The target, a secretion system C-terminal sorting domain-containing protein from Lewinellaceae: MFTLLLSLILSTGAPAIELPNPDAEPLITRSVVYDDRIELTVANLEKERTLIRLLDYETEAVHFAQRIDDHNGYTIHLSLEKLPKGRYVISVQKGDTERQQIVKKTDVGIICSGWK

The starting design, a 94-residue minibinder: SMAIYRKEMYAPDAKKVVRWMGEEIKKILKGSKVEVFDLGGGILRVVVNYKKVLVIMDAFIKDEPGTNRIVLLLIGDPETESFKKIKKWLDELV

Predicted complex (target, then binder):
Amino acid sequence: MFTLLLSLILSTGAPAIELPNPDAEPLITRSVVYDDRIELTVANLEKERTLIRLLDYETEAVHFAQRIDDHNGYTIHLSLEKLPKGRYVISVQKGDTERQQIVKKTDVGIICSGWK
Amino acid sequence: SMAIYRKEMYAPDAKKVVRWMGEEIKKILKGSKVEVFDLGGGILRVVVNYKKVLVIMDAFIKDEPGTNRIVLLLIGDPETESFKKIKKWLDELV
Repeated sequence: MFTLLLSLILSTGAPAIELPNPDAEPLITRSVVYDDRIELTVANLEKERTLIRLLDYETEAVHFAQRIDDHNGYTIHLSLEKLPKGRYVISVQKGDTERQQIVKKTDVGIICSGWK
Repeated sequence: SMAIYRKEMYAPDAKKVVRWMGEEIKKILKGSKVEVFDLGGGILRVVVNYKKVLVIMDAFIKDEPGTNRIVLLLIGDPETESFKKIKKWLDELV
């Protein structure tokens, strides 16, 4: 239940505000690669609207987009089978928080960066 | 005058990827020496040595399903063409 922190933020007149822990990870992302497919798991969504996209690295063209509502965690499968070799970006955006991972389709399979 | 450029990457077949990277770097740095070391404990190390440029690539393989971690170190003088070529290649990889 996240309601108590939200009520404190909505208060006007400057009561003491309990700040989020800066070391907490407000958006959790994990990728597992199987051949030319990526199993993407997102967590700590807090039932917020979350946008998952697969973007072309060079052109920023959207190859895939999915909106997730009313979930705390979600798993989606992204297929790169029909995409040319090259670089892509997985973007997960929860409100003002965004995590990104570069994914490259190569001759030796999919290679991923860390999440930023 | 010496720099260390560190990059982490992830792949399901990390051993195959570090071996592949060693051969690709060898194509870029013609005359380089590529050596492969099985360090045990699921760690494979590929080392590319070229004059004053050193690339160390470790693949960490665990017995669990998922993607495996690769840690790459590029060591050398960042003003040399060899260092710049490899750093550019790495930046264009992921």

The target's site spans V32 and V33, R87, and the stretch from I102 to G114. The binder's Y10 pairs backbone to backbone with target C112. Binder M9 and V17 rest against target I111, K16 and W20 against target V108, and P12 and T67 against target V33. The binder's final residue, V94, nestles among target I102, I111, C112 and S113.

Every structure and binding outcome here is computed, not measured. Mutations are always in the binder, and each variant is built on and compared with the incumbent, the best design so far.

Can you tell whether E8I+M9I damages the interface? Yes, predicted binding suffers. Isoleucine still meets target I111 from position 9, and position 8 only grazes the target. Farther off, backbone hydrogen bonds from binder D91 to target R87 and from binder E92 to target K104 disappear. The starting design stays.

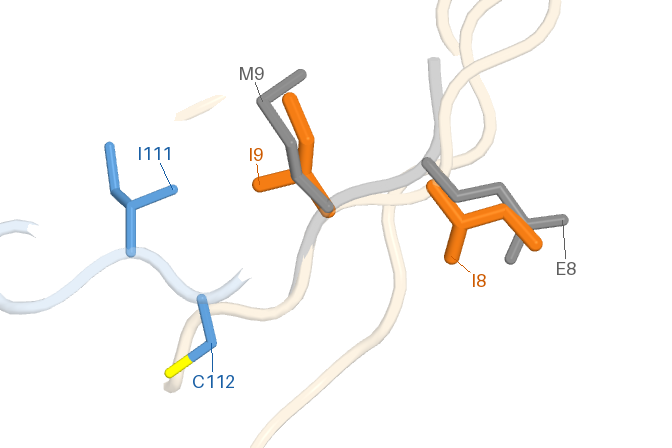
E8I+M9I beside target I111 and C112, with old side chains gray, new ones orange and target residues blue. Only one of the repeated predictions is pictured each time, with dashes for its possible hydrogen bonds; only those that persist from model to model count as bonds in the text.

Is binding gained or reduced with W20F+T67Y? Reduced, by prediction. Phenylalanine keeps the tryptophan's contact with target V108, but the tyrosine leaves target V32 and V33 for R30. The binder repositions, perhaps to fit the larger ring. Its new salt bridge from E64 to target R30 and backbone pairing from G66 to target V33 do not compensate.

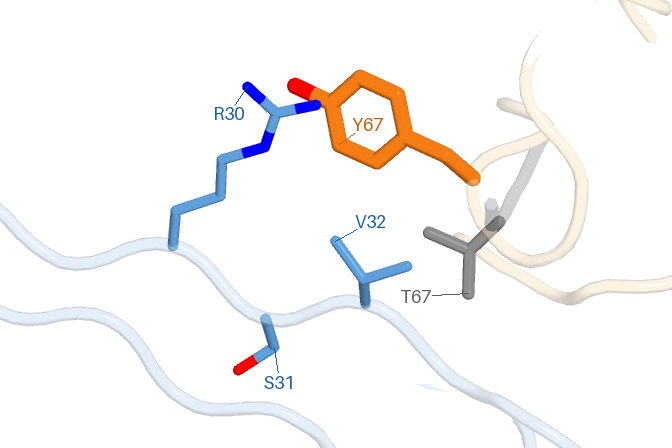
T67Y near target R30, S31 and V32, with the old binder laid onto the new pose.

True or false: E8D+A11K would cost the binder some binding. True, the predicted loss is large, and the binder can no longer be placed reliably. Both original residues only brushed the target, E8 at S113 and G114, and A11 at I110. Lysine may be too bulky so close to the binder's paired Y10.

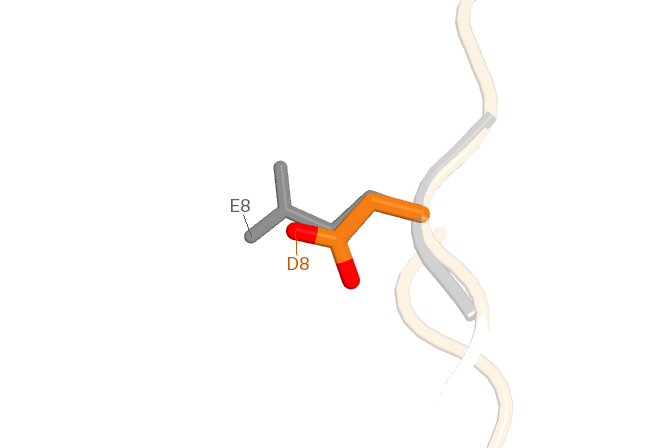
E8D with the variant laid onto the earlier pose, where no target residue is near enough to draw.

Does E8S+V94S harm the interface? Yes, modelled binding falls sharply, and the binder's position becomes uncertain. Binder E8 was peripheral, whereas V94 lay against four target residues, including I102 and I111. Small, polar serine plausibly covers that greasy patch poorly.

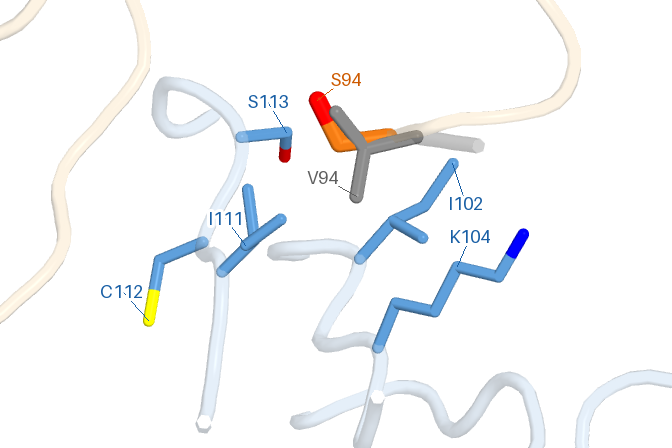
V94S among target I102, K104, I111, C112 and S113.

Does W89F+L93M raise or lower binding? It raises predicted binding, and this variant becomes the incumbent. Neither aromatic ring at 89 touches the target consistently. Leucine 93 leaned on target K104, while methionine lightly touches target R87, K104 and I111. Binder V94 gains target V103, and binder E92 loses its bond to target R87. Flexible methionine may help the helix end settle, though either mutation could be responsible.

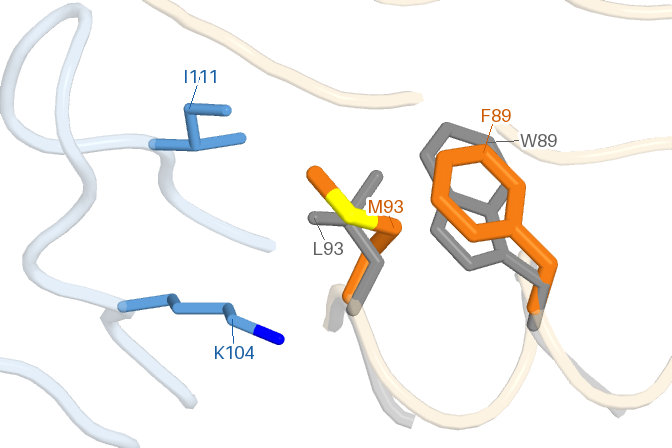
W89F+L93M with target K104 and I111.

True or false: E92R+V94H would weaken binding. True, expected binding drops steeply, and no trustworthy complex emerges. Binder E92 had bonded to target K104 through its backbone, and arginine brings positive charge toward that lysine and target R87. Histidine puts a polar ring where valine met target I102, V103 and I111. Either could be disruptive.

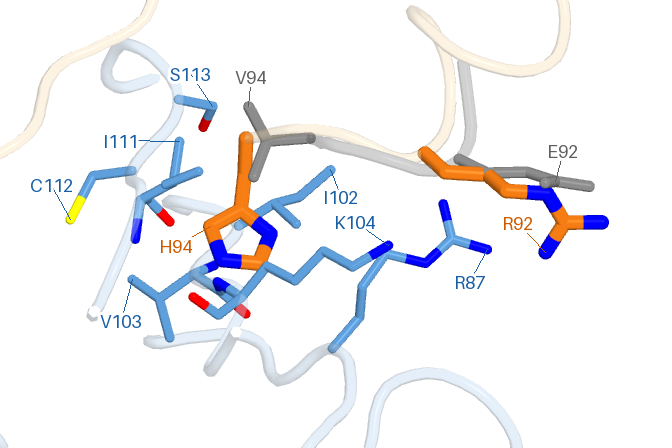
E92R+V94H laid onto the earlier pose, near target R87, I102, K104 and I111.

Would you expect M9S+E92D to damage the interface? Yes, binding likely suffers. Methionine lay against target I111, which serine scarcely reaches. Aspartate 92 makes backbone bonds to both target R87 and K104, and binder W20 and M93 close in on target I111, but binder V94 loses target I102 and V103. The lost hydrophobic cover may outweigh these gains.

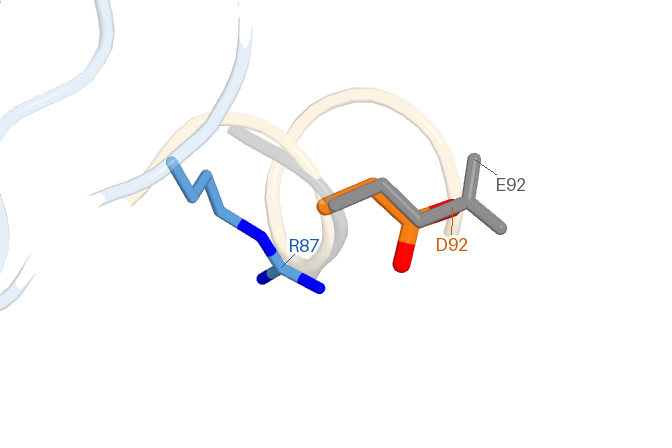
E92D beside target R87.

Is binding gained or reduced with E8R+V94T? Reduced, in the computed complex. Position 8 has no lasting contact before or after. Threonine has valine's shape and keeps target I111, C112 and S113, but loses I102 and V103, perhaps because a hydroxyl replaces a methyl. Binder T67 also loses a hydrogen bond to the backbone of target V33.

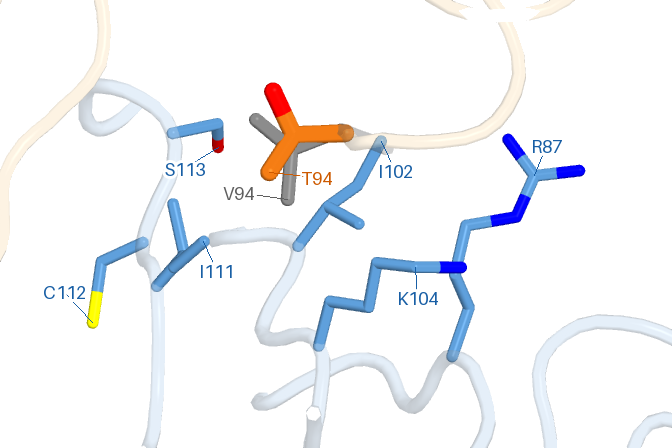
V94T near target I102, I111, C112 and S113, with the old binder laid onto the new pose.

True or false: P12R+S82A would cost some binding. False, predicted binding improves, and both mutations join the incumbent. Proline met only target V33, while the longer arginine also lies against target Y34. Binder T67 gains contact with target V33, although binder V94 lets go of target V103. Position 82 stays off the interface, so arginine's reach is a plausible but untested explanation.

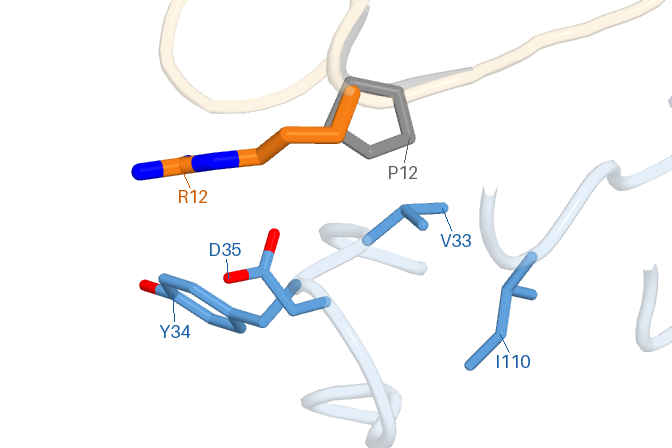
P12R beside target V33, Y34, D35 and I110.

Can you tell whether A11E+R12V hurts the interface? Yes, predicted binding suffers badly. Glutamate presses against target I110 and I111, which alanine only skimmed, setting a charge against hydrocarbon. Valine gives up target Y34 and hardly reaches target V33. The binder moves, picking up target L6 and L10 outside the site and losing its T67 hydrogen bond to target V33.

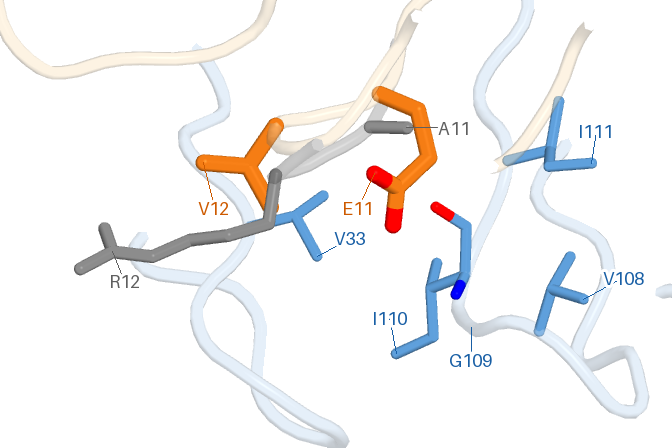
A11E+R12V near target V33, I110 and I111, with the old binder laid onto the new pose.

Does binding rise or fall with M9L+V94I? It is predicted to fall. Both residues stay hydrophobic and keep their target partners: I111 for position 9, and I102, I111, C112 and S113 for position 94. Only binder E92's backbone bond to target K104 goes. The contacts explain little, though exact shape may matter here.

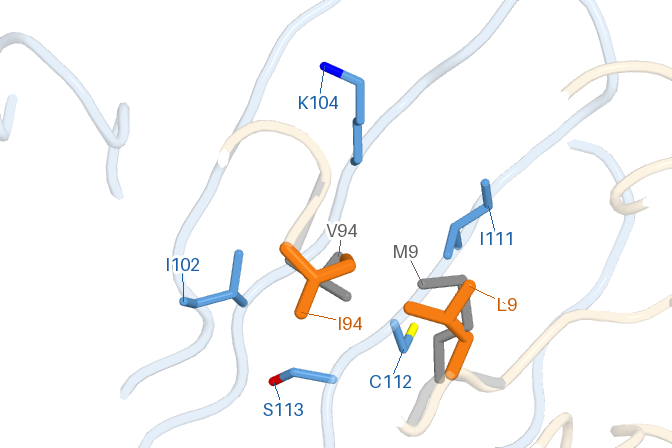
M9L+V94I beside target I102, K104, I111, C112 and S113.

True or false: G66V+E92P would sacrifice binding. True, and the modelled loss is large. Glycine grazed target V32 and V33, whereas valine sits against target R30 and V32. Proline 92 keeps the backbone bond to target R87 but not K104, and binder E24 ends up near the like-charged target D107. Both mutations restrict the backbone, which may strain the binder's loop and helix.

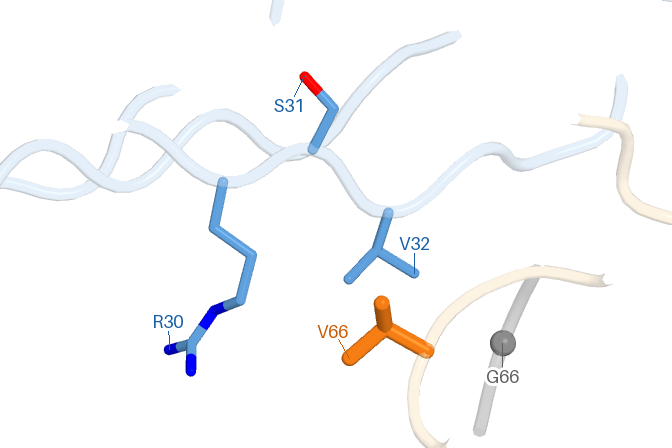
G66V beside target R30, S31 and V32.

Is A14G+P65N harmful to the interface? No, it likely benefits binding, and this variant takes over as incumbent. Position 14 makes no regular contact with the target, and asparagine 65 brushes target V32 just as proline did. The contacts do not explain the gain, although both mutations allow the backbone more freedom.

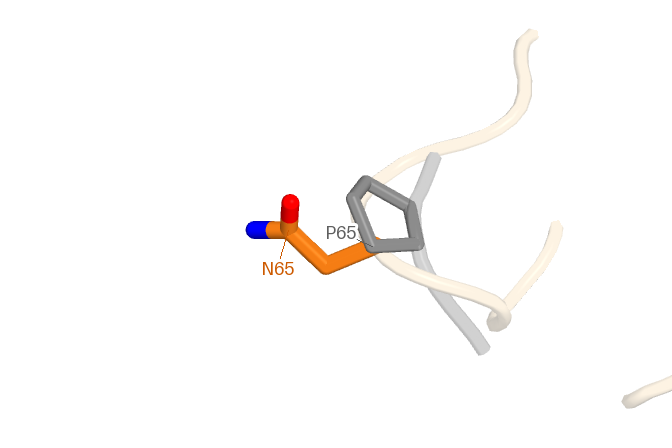
P65N, with no target residue close enough to draw.

Is binding gained or reduced with K16E+N65D? Reduced, the prediction says. Aspartate 65 swaps a light touch on target V32 for a salt bridge with target R30, while binder M93 loses target I111. Glutamate 16 still meets target V108, but its negative charge may suit the neighboring target D107 less well than lysine did.

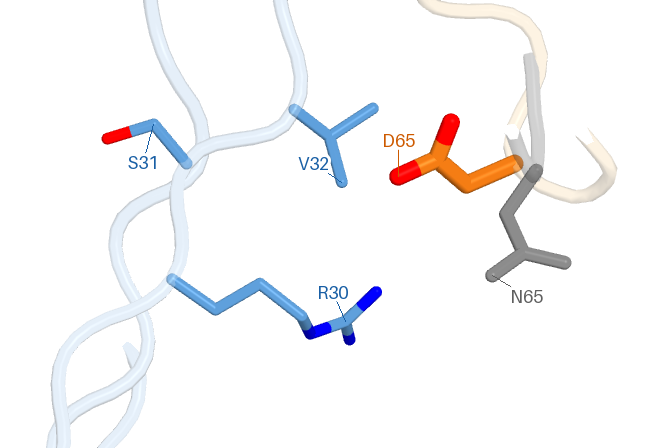
N65D near target R30, S31 and V32.

True or false: A11L+M93R would give up some binding. True, computed binding drops heavily, leaving no dependable placement. Alanine just touched target V33 and I110, and methionine rested against target K104 and I111. Leucine may crowd the first spot, while arginine brings like charge toward target K104.

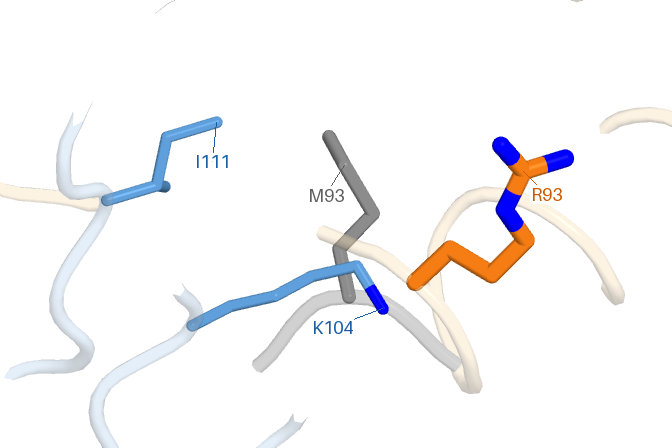
M93R laid onto the earlier pose, beside target K104 and I111.

Would G66N+N68Q damage the interface? Yes, binding is expected to suffer. Asparagine 66 adds a hydrogen bond to the backbone of target V33 where glycine had no persistent contact, and position 68 remains unengaged. Binder V94 regains target V103, but binder M93 loses target I111. As with valine at 66, losing glycine's flexibility may be the cost.

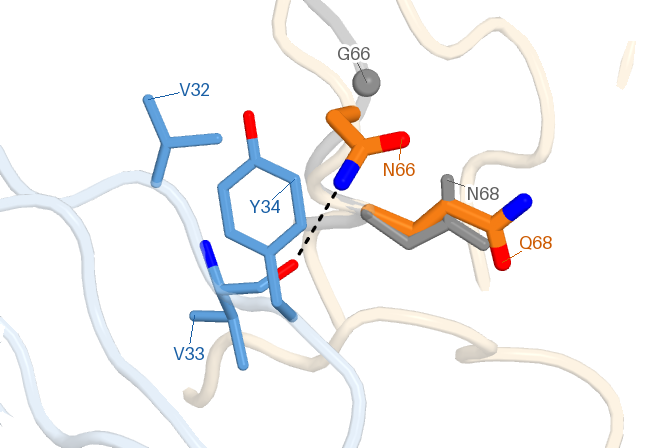
G66N+N68Q near target V32, V33 and Y34.

The best design carries P12R+A14G+P65N+S82A+W89F+L93M. Its predicted binding is far better than the starting design's, and its interface is modelled with confidence.

Its sequence: SMAIYRKEMYARDGKKVVRWMGEEIKKILKGSKVEVFDLGGGILRVVVNYKKVLVIMDAFIKDENGTNRIVLLLIGDPETEAFKKIKKFLDEMV

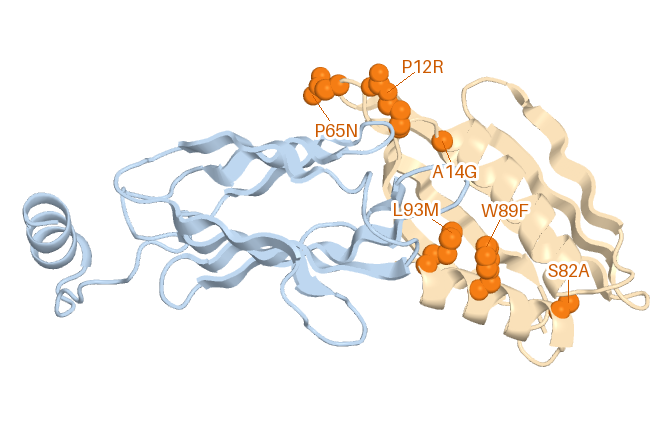
The final complex, with the target pale blue, the binder pale orange and side chains that differ from the start as orange spheres.

Because the mutations came in pairs, preferences at single positions remain inferences. The predictions favor hydrophobic cover for target I111, supplied by binder M9, V17, M93 and V94, beside the backbone pairing of binder Y10 with target C112. They favor methionine at 9 and valine at 94, where even close relatives appeared only in poorer variants. Around this core, binder K16 and W20 cover target V108, the long R12 reaches target Y34, the small T67 hydrogen-bonds to target V33, and the backbone of E92 bonds to target R87. Alanine at 11, a neutral asparagine at 65 and glycine at 66 complete the preferred set.

The predictions argue against larger side chains at binder position 11, polar ones at 9 or 94, and arginine at 92 or 93, near the target's R87 and K104. They also give no reason to reach for target R30, since each variant that picked up that contact fared worse, even with a salt bridge.